# Nanobody substitutions against a Roadblock/LAMTOR2 domain-containing protein

This site on a Roadblock/LAMTOR2 domain-containing protein posed a mixed chemical problem. Hydrophobic side chains lay beside acidic ones and exposed backbone, so a binder had to cover greasy surface without stranding polar groups. All structures and binding outcomes here came from a prediction model, not from measurement.

Target sequence: MRETLIDFNDRLKRGVERVPGAVGGSLVGLDGIEIASYDTGEIDTAVMDAELASALSSALRSSNGMGAGRVQELILTSDGMTAVARTIGSEFFVCVLLRGDYSLGLARIEALRMGKEFEDSLI

Starting nanobody: EVQLQASGGGLVQAGGSLRLSCAASRSISDFLRTGWYRQAPGKQRELVASITDDGTINYPDSVKGRFAISRDNAENTVYLQMNSLKPEDTAVYYCNTIIKNTGAFWGQGTQVTVSS

Folding the sequences together gives this model.
Amino acid sequence: MRETLIDFNDRLKRGVERVPGAVGGSLVGLDGIEIASYDTGEIDTAVMDAELASALSSALRSSNGMGAGRVQELILTSDGMTAVARTIGSEFFVCVLLRGDYSLGLARIEALRMGKEFEDSLI
Amino acid sequence: EVQLQASGGGLVQAGGSLRLSCAASRSISDFLRTGWYRQAPGKQRELVASITDDGTINYPDSVKGRFAISRDNAENTVYLQMNSLKPEDTAVYYCNTIIKNTGAFWGQGTQVTVSS
């Protein structure tokens, strides 16, 4: 058997449910294609995922230009939402979207865990 | 749930061509993204071509202009045409696909060996 199958939506659902304040989670290509998502009904993940892919791609180019190595994590904190995105190999990222009273630390830990699990399926 | 079979590998001299086939156990119209990857001994698996459900195609610079991915929905098969092969293209080639929300599925590899 090749790699163990993982249900992407179910894993995202479990991640969102474990993190206080999480309203969505996504597995996304750096090309902006949403591979899988789960949300609590409060947001449209597709729009956010496309914008995060653009931002992360820009960060990857900038970090390469600075000689800083590959970006592992991007956190965007804005008035209405915080996003935690963690890269998976060269082609993908996982993100957690947060609102209200949330734990950034738990969101970062969960994004890391999901990232490692998704990596086993994707690469 | 999805089974993929990569085939068409073999031994070829530098400058030659091969066509790889990735046959699917179900309709490839359900595939969000299908990719060809390769892995040489001691190296990480790397993307060599991808095609999305809307037909968007990507190649890394190392194979651009030499490799071409295509699909045949009627035959449930995705192809990789490899031209102007170099010894550096020697690797096991794998295909995979992504089904939205569900997961990624990998085929067994097919060996491509390019002799000088």

Numbering runs sequentially along each chain, without an antibody scheme. Target residues are labelled as such, and all others belong to the nanobody. Each mutant was built on the running best, initially the starting design.

## Arg33 to Tyr, Asn101 to Tyr, Phe105 to Asp

Arg33 in CDR1 formed a salt bridge with target Glu91. In CDR3, Asn101 hydrogen-bonded to the backbone of target Asn9, Ile35 and Ser37, and Phe105 rested on target Leu5.

The mutant was predicted to bind far less tightly than the running best. It could not be placed reliably, perhaps because it gave up ionic, polar and hydrophobic contacts together.

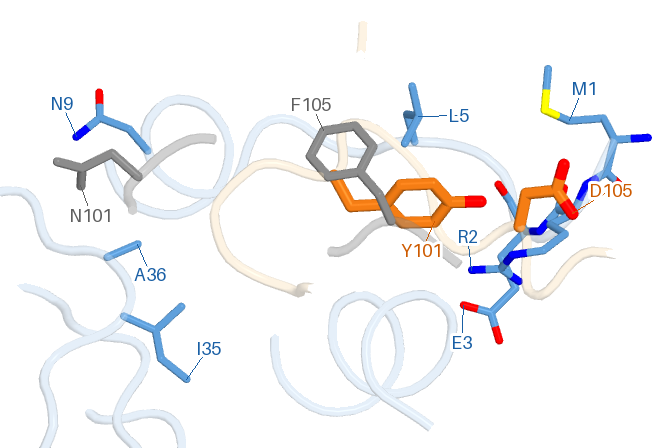
Asn101 to Tyr and Phe105 to Asp overlaid on the earlier pose near target Leu5, Asn9 and Ile35, with old side chains gray, new ones orange and target residues blue. Dashes in these pictures mark polar contacts in a single prediction; the text goes by what most predictions agree on, which may be fewer bonds.

## Asn101 to Asp, Gly103 to Ile

Asn101 lay against target Asn9 and Ala36, while Gly103 grazed target Ile6 and Phe8.

The predicted verdict was severe impairment. Ile103 reached target Leu5, and Lys100 gained a salt bridge with target Glu34. Asp101 kept the backbone bond to target Ile35 but lost those to target Asn9 and Ser37. Aspartate lacks asparagine's side-chain hydrogen-bond donor, which may explain the loss at target Ser37.

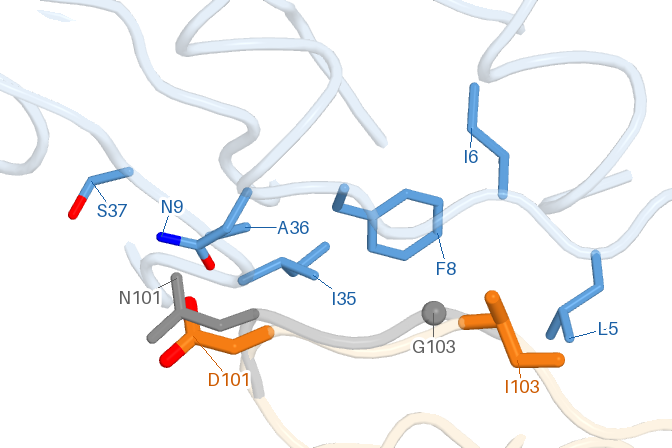
Asn101 to Asp and Gly103 to Ile beside target Leu5, Asn9, Ile35 and Ser37.

## Thr52 to Asp, Asp53 to Asn, Ala104 to Gly

In CDR2, Thr52 touched target Ile33 and Asp53 had no consistent partner. Ala104 sat against target Ser121.

These substitutions sharply reduced predicted binding, and no dependable pose emerged. A carboxylate beside target Ile33 was a plausible liability, as was a more flexible CDR3.

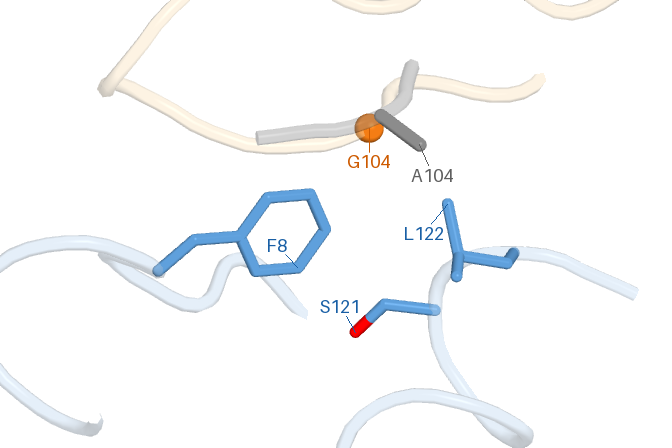
Ala104 to Gly near target Phe8, Ser121 and Leu122.

## Thr52 to Ile, Gly103 to Ala

Thr52 leaned on target Ile33, and Gly103 only skimmed target Ile6 and Phe8.

The complex was predicted to be tighter, and this mutant became the running best. Both positions kept their partners, and Lys100 gained a hydrogen bond to the backbone of target Glu34. Isoleucine may have matched the hydrophobic neighbour better, or alanine may have steadied the loop; the pair did not separate these effects.

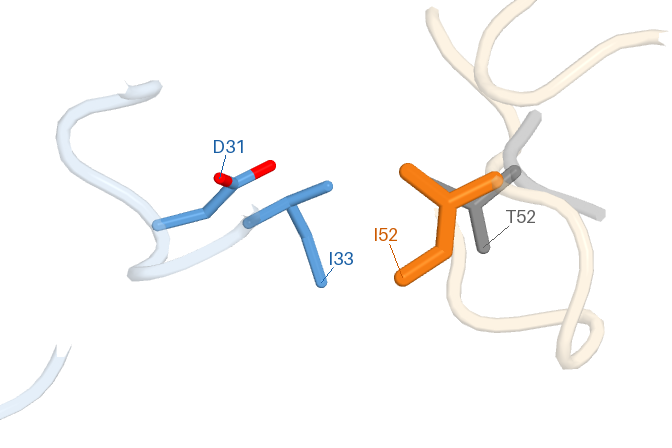
Thr52 to Ile beside target Asp31 and Ile33.

## Thr102 to Trp, Ala104 to Trp

Thr102 shared a backbone hydrogen bond with target Phe8. Ala104 lightly touched target Leu5, Phe8, Ser121 and Leu122.

The model's verdict was a large impairment, with no trustworthy placement. The indole rings may have crowded a loop that ran close to the target's backbone.

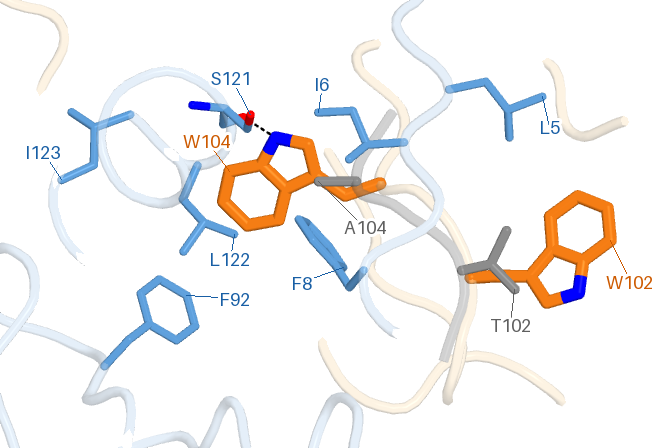
Thr102 to Trp and Ala104 to Trp near target Phe8, Ser121 and Leu122.

## Arg33 to Tyr, Ala103 to Met, Ala104 to Gly

Arg33 paired with target Glu91 and lay on target Phe92. Both alanines brushed target Phe8.

Together these cut predicted binding heavily and left the pose uncertain. Tyrosine could not replace the salt bridge, though either CDR3 substitution might also have contributed.

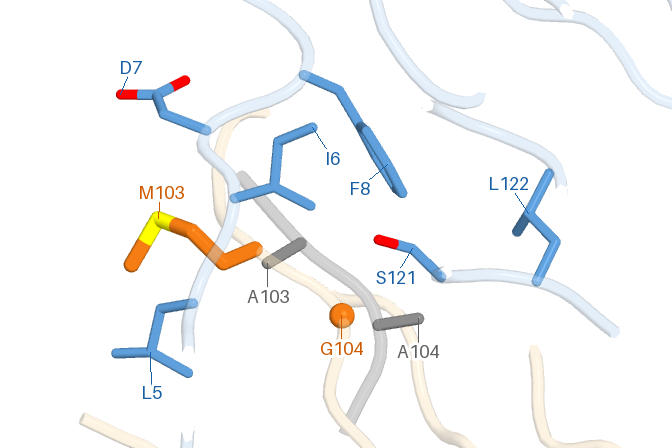
Ala103 to Met and Ala104 to Gly near target Ile6, Phe8 and Ser121.

## Leu32 to Lys, Asn101 to Asp, Phe105 to Asp

Leu32 in CDR1 covered target Ile33 and Ile35. Asn101 bonded to target Ile35 and Ser37, and Phe105 touched target Leu5.

The mutant was expected to bind much more weakly, and its orientation was unresolved. Charges replacing hydrophobic contacts probably shed water without finding compensating partners.

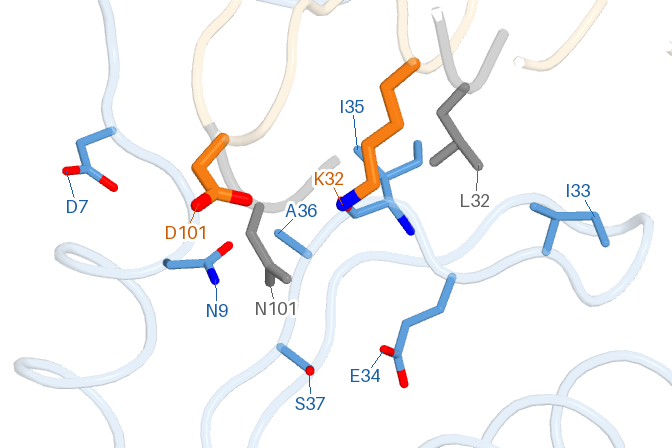
Leu32 to Lys and Asn101 to Asp near target Ile33, Ile35 and Ser37.

## Leu32 to Trp, Ala103 to Glu

Leu32 rested on target Ile33 and Ile35, while Ala103 lay at the fringe of target Ile6 and Phe8.

The computed verdict was strong impairment, without a credible pose. Tryptophan may have been too bulky, or glutamate poorly suited to nonpolar neighbours.

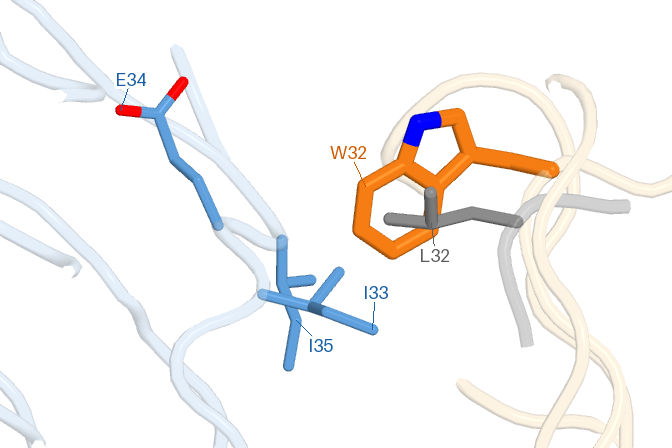
Leu32 to Trp beside target Ile33, Glu34 and Ile35.

## Leu32 to Phe, Asn101 to Met

Leu32 met target Ile33 and Ile35, and Asn101 bonded to the backbone of target Ile35 and Ser37.

This pair greatly lowered predicted binding and gave no reliable placement. Methionine lacked the hydrogen-bonding amide, and a flat ring may have fitted the target's isoleucines poorly.

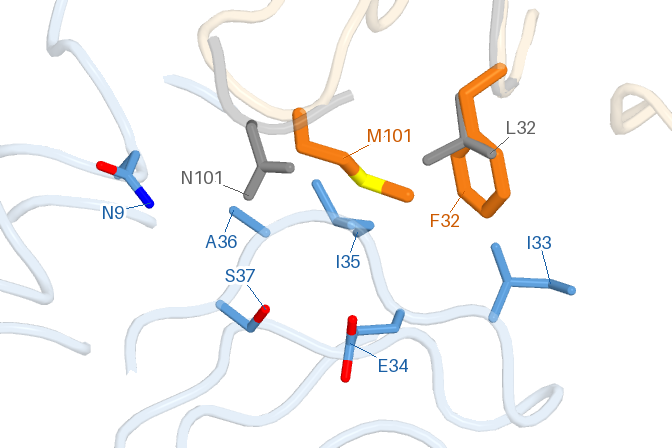
Leu32 to Phe and Asn101 to Met overlaid on the earlier pose near target Ile33, Ile35 and Ser37.

## Ile98 to Arg, Lys100 to Arg, Asn101 to Glu

Ile98 in CDR3 nestled against target Ile35, Phe92 and Leu122. Lys100 and Asn101 bonded to the backbone of target Glu34 and Ser37, respectively.

The modelled complex was far weaker, its geometry undetermined. Putting arginine into a hydrophobic cluster was a likely cost, as was losing the amide.

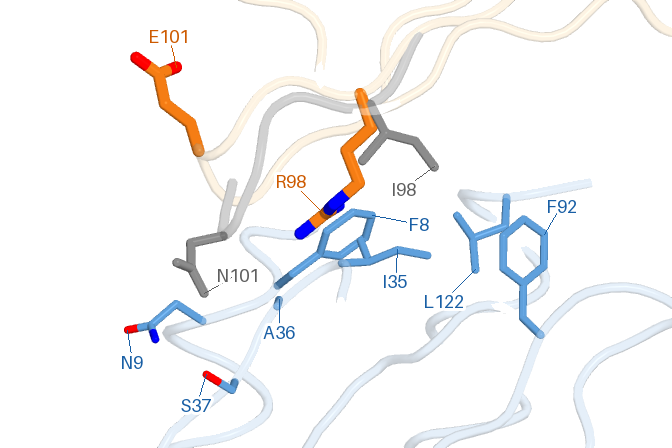
Ile98 to Arg and Asn101 to Glu overlaid on the earlier pose near target Ile35, Ser37 and Phe92.

## Leu32 to Phe, Arg33 to Gln, Ala104 to Met

Leu32 contacted target Ile33 and Ile35, Arg33 paired with target Glu91, and Ala104 grazed target Phe8 and Leu122.

The prediction was a steep decline, with no settled pose. Glutamine removed the charge pairing, and the larger neighbours may not have fitted.

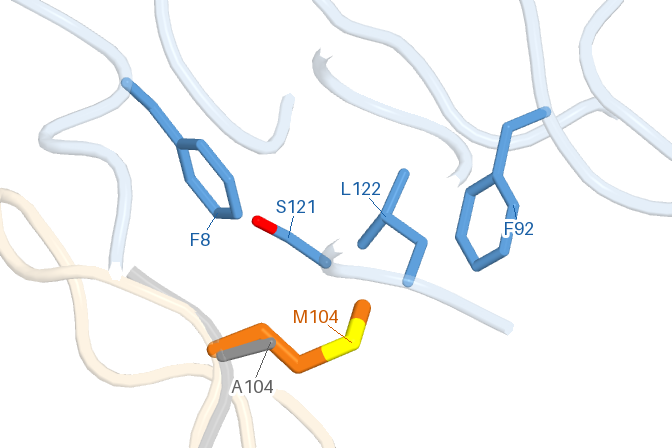
Ala104 to Met overlaid on the earlier pose near target Phe8, Phe92 and Leu122.

## Asn101 to Tyr, Thr102 to Leu

Asn101 bonded to target Ile35 and Ser37, and Thr102 to target Phe8.

These substitutions weakened predicted binding greatly. Tyr101 made backbone bonds with target Phe8, Asn9 and Ile35, Leu102 kept its own, and Ala104 settled on target Leu122. However, the bond to target Ser37 disappeared, as did the contacts of Lys100, Phe105 and Trp106 with target Glu34, Leu5 and Arg2, respectively. Backbone pairing alone was apparently insufficient.

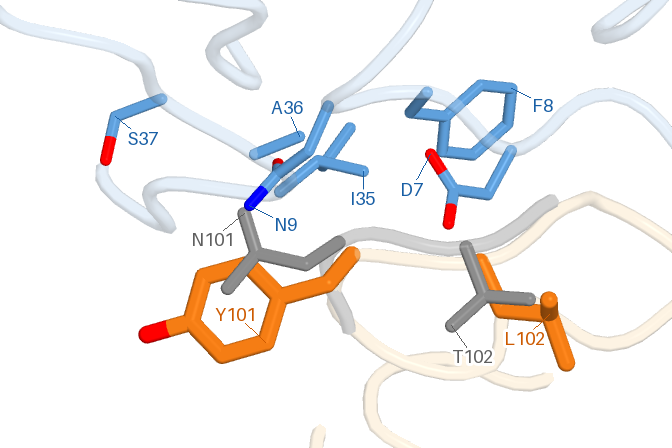
Asn101 to Tyr and Thr102 to Leu beside target Phe8, Asn9, Ile35 and Ser37.

## Ile28 to Leu, Leu32 to Ile, Thr102 to Lys

Ile28 in CDR1 had no regular partner, Leu32 covered target Ile33 and Ile35, and Thr102 bonded to target Phe8.

The mutant was predicted to bind more tightly and became the running best. Lys102 kept the backbone bond and added a salt bridge with target Asp7, while Asn101 gained a backbone bond to target Phe8. Ile32 touched target Ile33, and Leu28 stayed clear. Ile98, Lys100 and Phe105 lost contact with target Leu122, Glu34 and Leu5, respectively. The new charge pair was a plausible benefit, but was never tested alone.

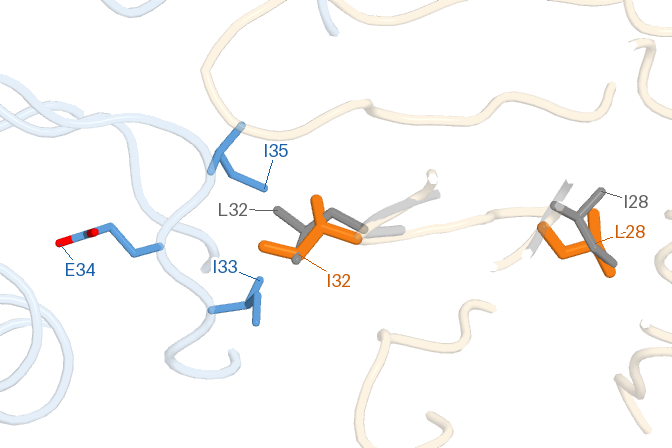
Ile28 to Leu and Leu32 to Ile, with target Ile33, Glu34 and Ile35.

## Asp53 to Ser, Ile57 to Thr, Asn58 to Thr

In CDR2, Asp53 brushed target Ile33, Asn58 brushed target Asp31, and Ile57 made no lasting contact.

The predicted verdict was improvement, and all three were carried forward. None of the new residues touched the target consistently, although framework Arg45 now reached target Ile123. The contacts did not clearly explain the gain.

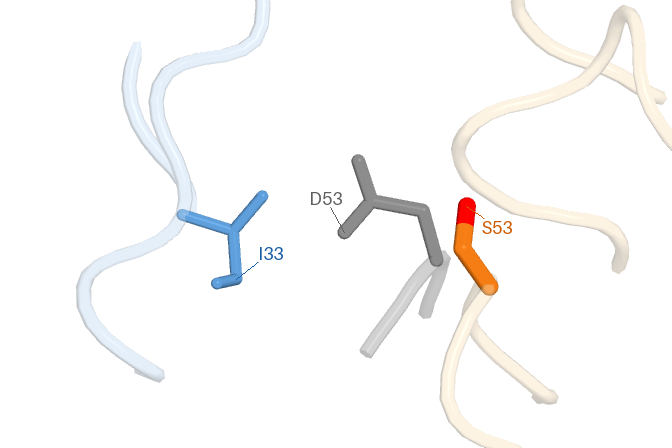
Asp53 to Ser near target Ile33.

## Arg33 to Val, Ile98 to Val, Ala103 to Thr

Arg33 now paired with target Asp31 and lay on target Phe92. Ile98 touched target Ile35 and Phe92, and Ala103 skimmed target Phe8.

The substitutions drastically reduced predicted binding, leaving no convincing pose. The valines probably sacrificed the salt bridge and some hydrophobic coverage.

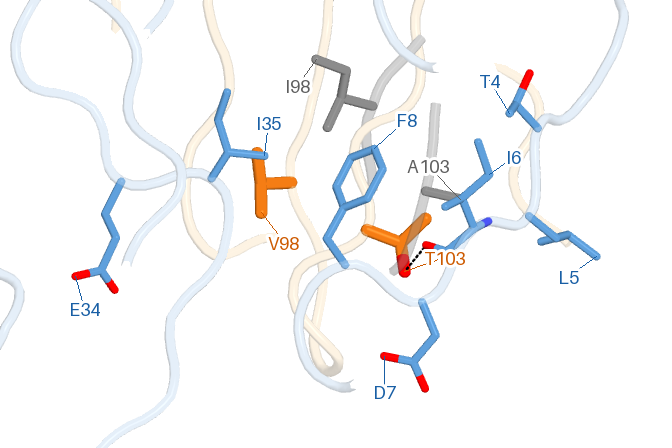
Ile98 to Val and Ala103 to Thr near target Phe8 and Ile35.

## Ile32 to Leu, Asn96 to Ser, Ile98 to Glu

Ile32 now rested on target Ile35, Asn96 in CDR3 grazed target Leu122, and Ile98 met target Ile35 and Phe92.

The complex was predicted to be much weaker and could not be positioned reliably. Leucine had served at position 32 earlier, making glutamate in the hydrophobic cluster the likelier cause.

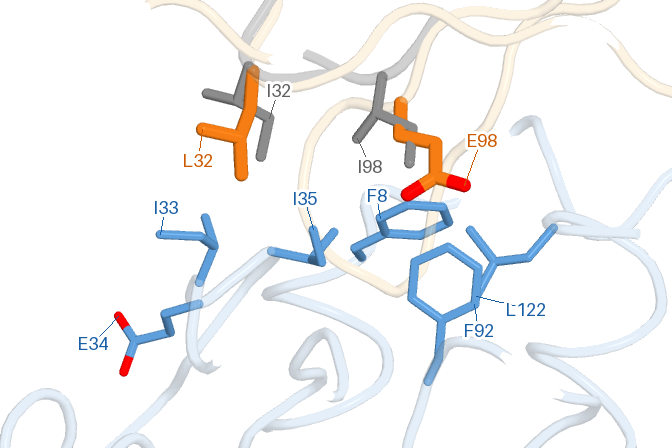
Ile32 to Leu and Ile98 to Glu overlaid on the earlier pose near target Ile35 and Phe92.

## Asn96 to Met, Asn101 to Trp, Ala104 to Glu

Asn96 and Ala104 both skirted target Leu122. Asn101 bonded to target Phe8, Asn9, Ile35 and Ser37.

The computed verdict was major impairment, with the pose in doubt. Tryptophan may have disrupted that network, and glutamate brought charge beside nonpolar surface.

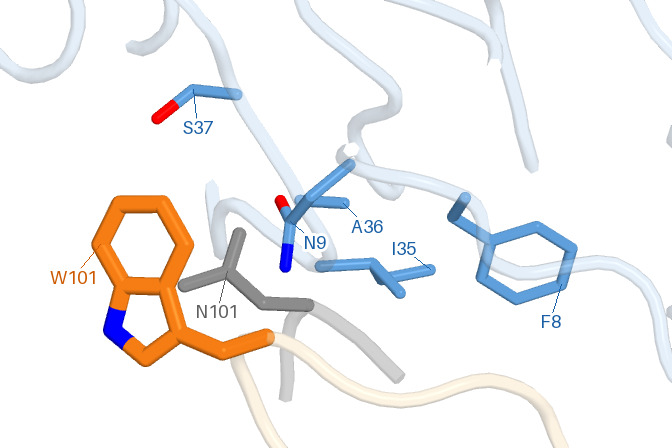
Asn101 to Trp beside target Phe8, Asn9, Ile35 and Ser37.

## Arg33 to Lys, Ile98 to Trp, Asn101 to Phe

Arg33 paired with target Asp31, Ile98 lay against target Ile35 and Phe92, and Asn101 bonded to target Ser37 and nearby backbone.

Predicted binding fell steeply, and no firm pose resulted. Lysine preserved the charge, so the aromatic rings were more obvious suspects, though arginine's shape may also have mattered.

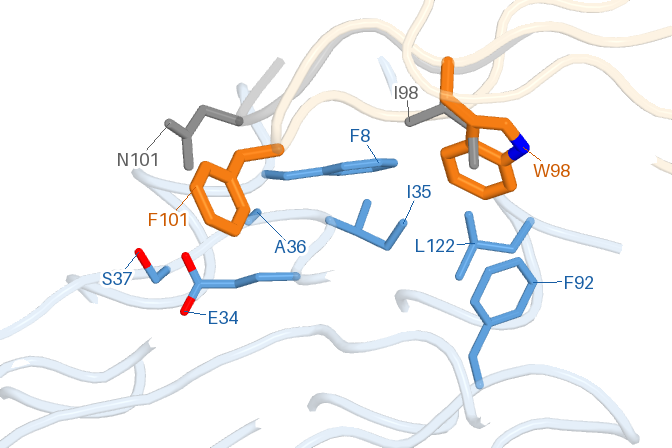
Ile98 to Trp and Asn101 to Phe overlaid on the earlier pose near target Ile35, Ser37 and Phe92.

## Ile98 to Leu, Asn101 to Asp, Ala103 to Val

Ile98 contacted target Ile35 and Phe92, Asn101 held its backbone network, and Ala103 brushed target Phe8.

The mutant was expected to bind far less tightly, with no dependable placement. Size changed only modestly, suggesting sensitivity to branching or to the lost amide donor.

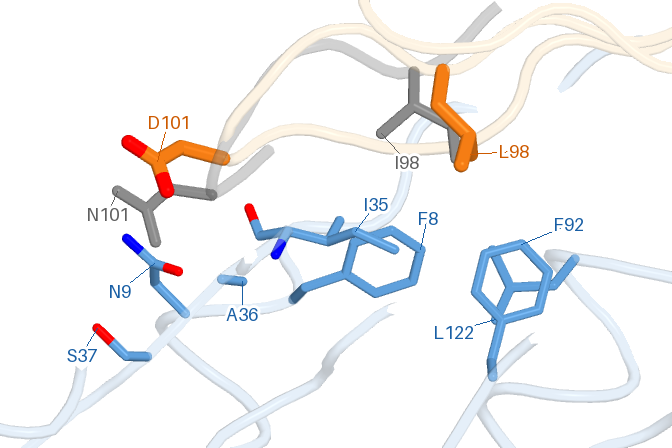
Ile98 to Leu and Asn101 to Asp near target Ile35, Ser37 and Phe92.

## The resulting design

The overall best was the mutant that added Ser53, Thr57 and Thr58 to the retained Ile52, Ala103, Leu28, Ile32 and Lys102. It was predicted to bind far better than the start, with a confidently modelled interface.

Final nanobody: EVQLQASGGGLVQAGGSLRLSCAASRSLSDFIRTGWYRQAPGKQRELVASIISDGTTTYPDSVKGRFAISRDNAENTVYLQMNSLKPEDTAVYYCNTIIKNKAAFWGQGTQVTVSS

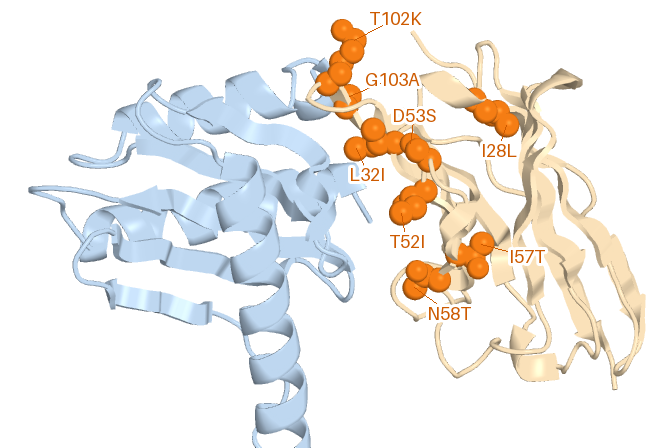
The whole final complex, with the target pale blue, the binder pale orange and side chains differing from the start as orange spheres.

## What this target wants from a binder

The predictions favored a CDR3 that hydrogen-bonded to the target's backbone. Asn101 linked target Phe8, Asn9, Ile35 and Ser37, and Lys102 added a backbone bond to target Phe8 and a salt bridge with target Asp7. Branched aliphatic side chains suited the hydrophobic patch, with Ile32 on target Ile35 and Ile98 on target Ile35 and Phe92. Arg33 supplied both charge for target Asp31 and contact with target Phe92. In the framework, Tyr37 and Leu47 engaged target Glu91, Arg45 met target Ile123, and Trp106 bonded to target Ser121 while covering target Leu122 and Ile123.

The predictions also favored alanine at 103 and 104. They argued against charge or aromatic bulk at 32 and 98, and every mutant replacing Arg33, Ile98 or Asn101 fared far worse. Because substitutions always came in combinations, these preferences remain inferences.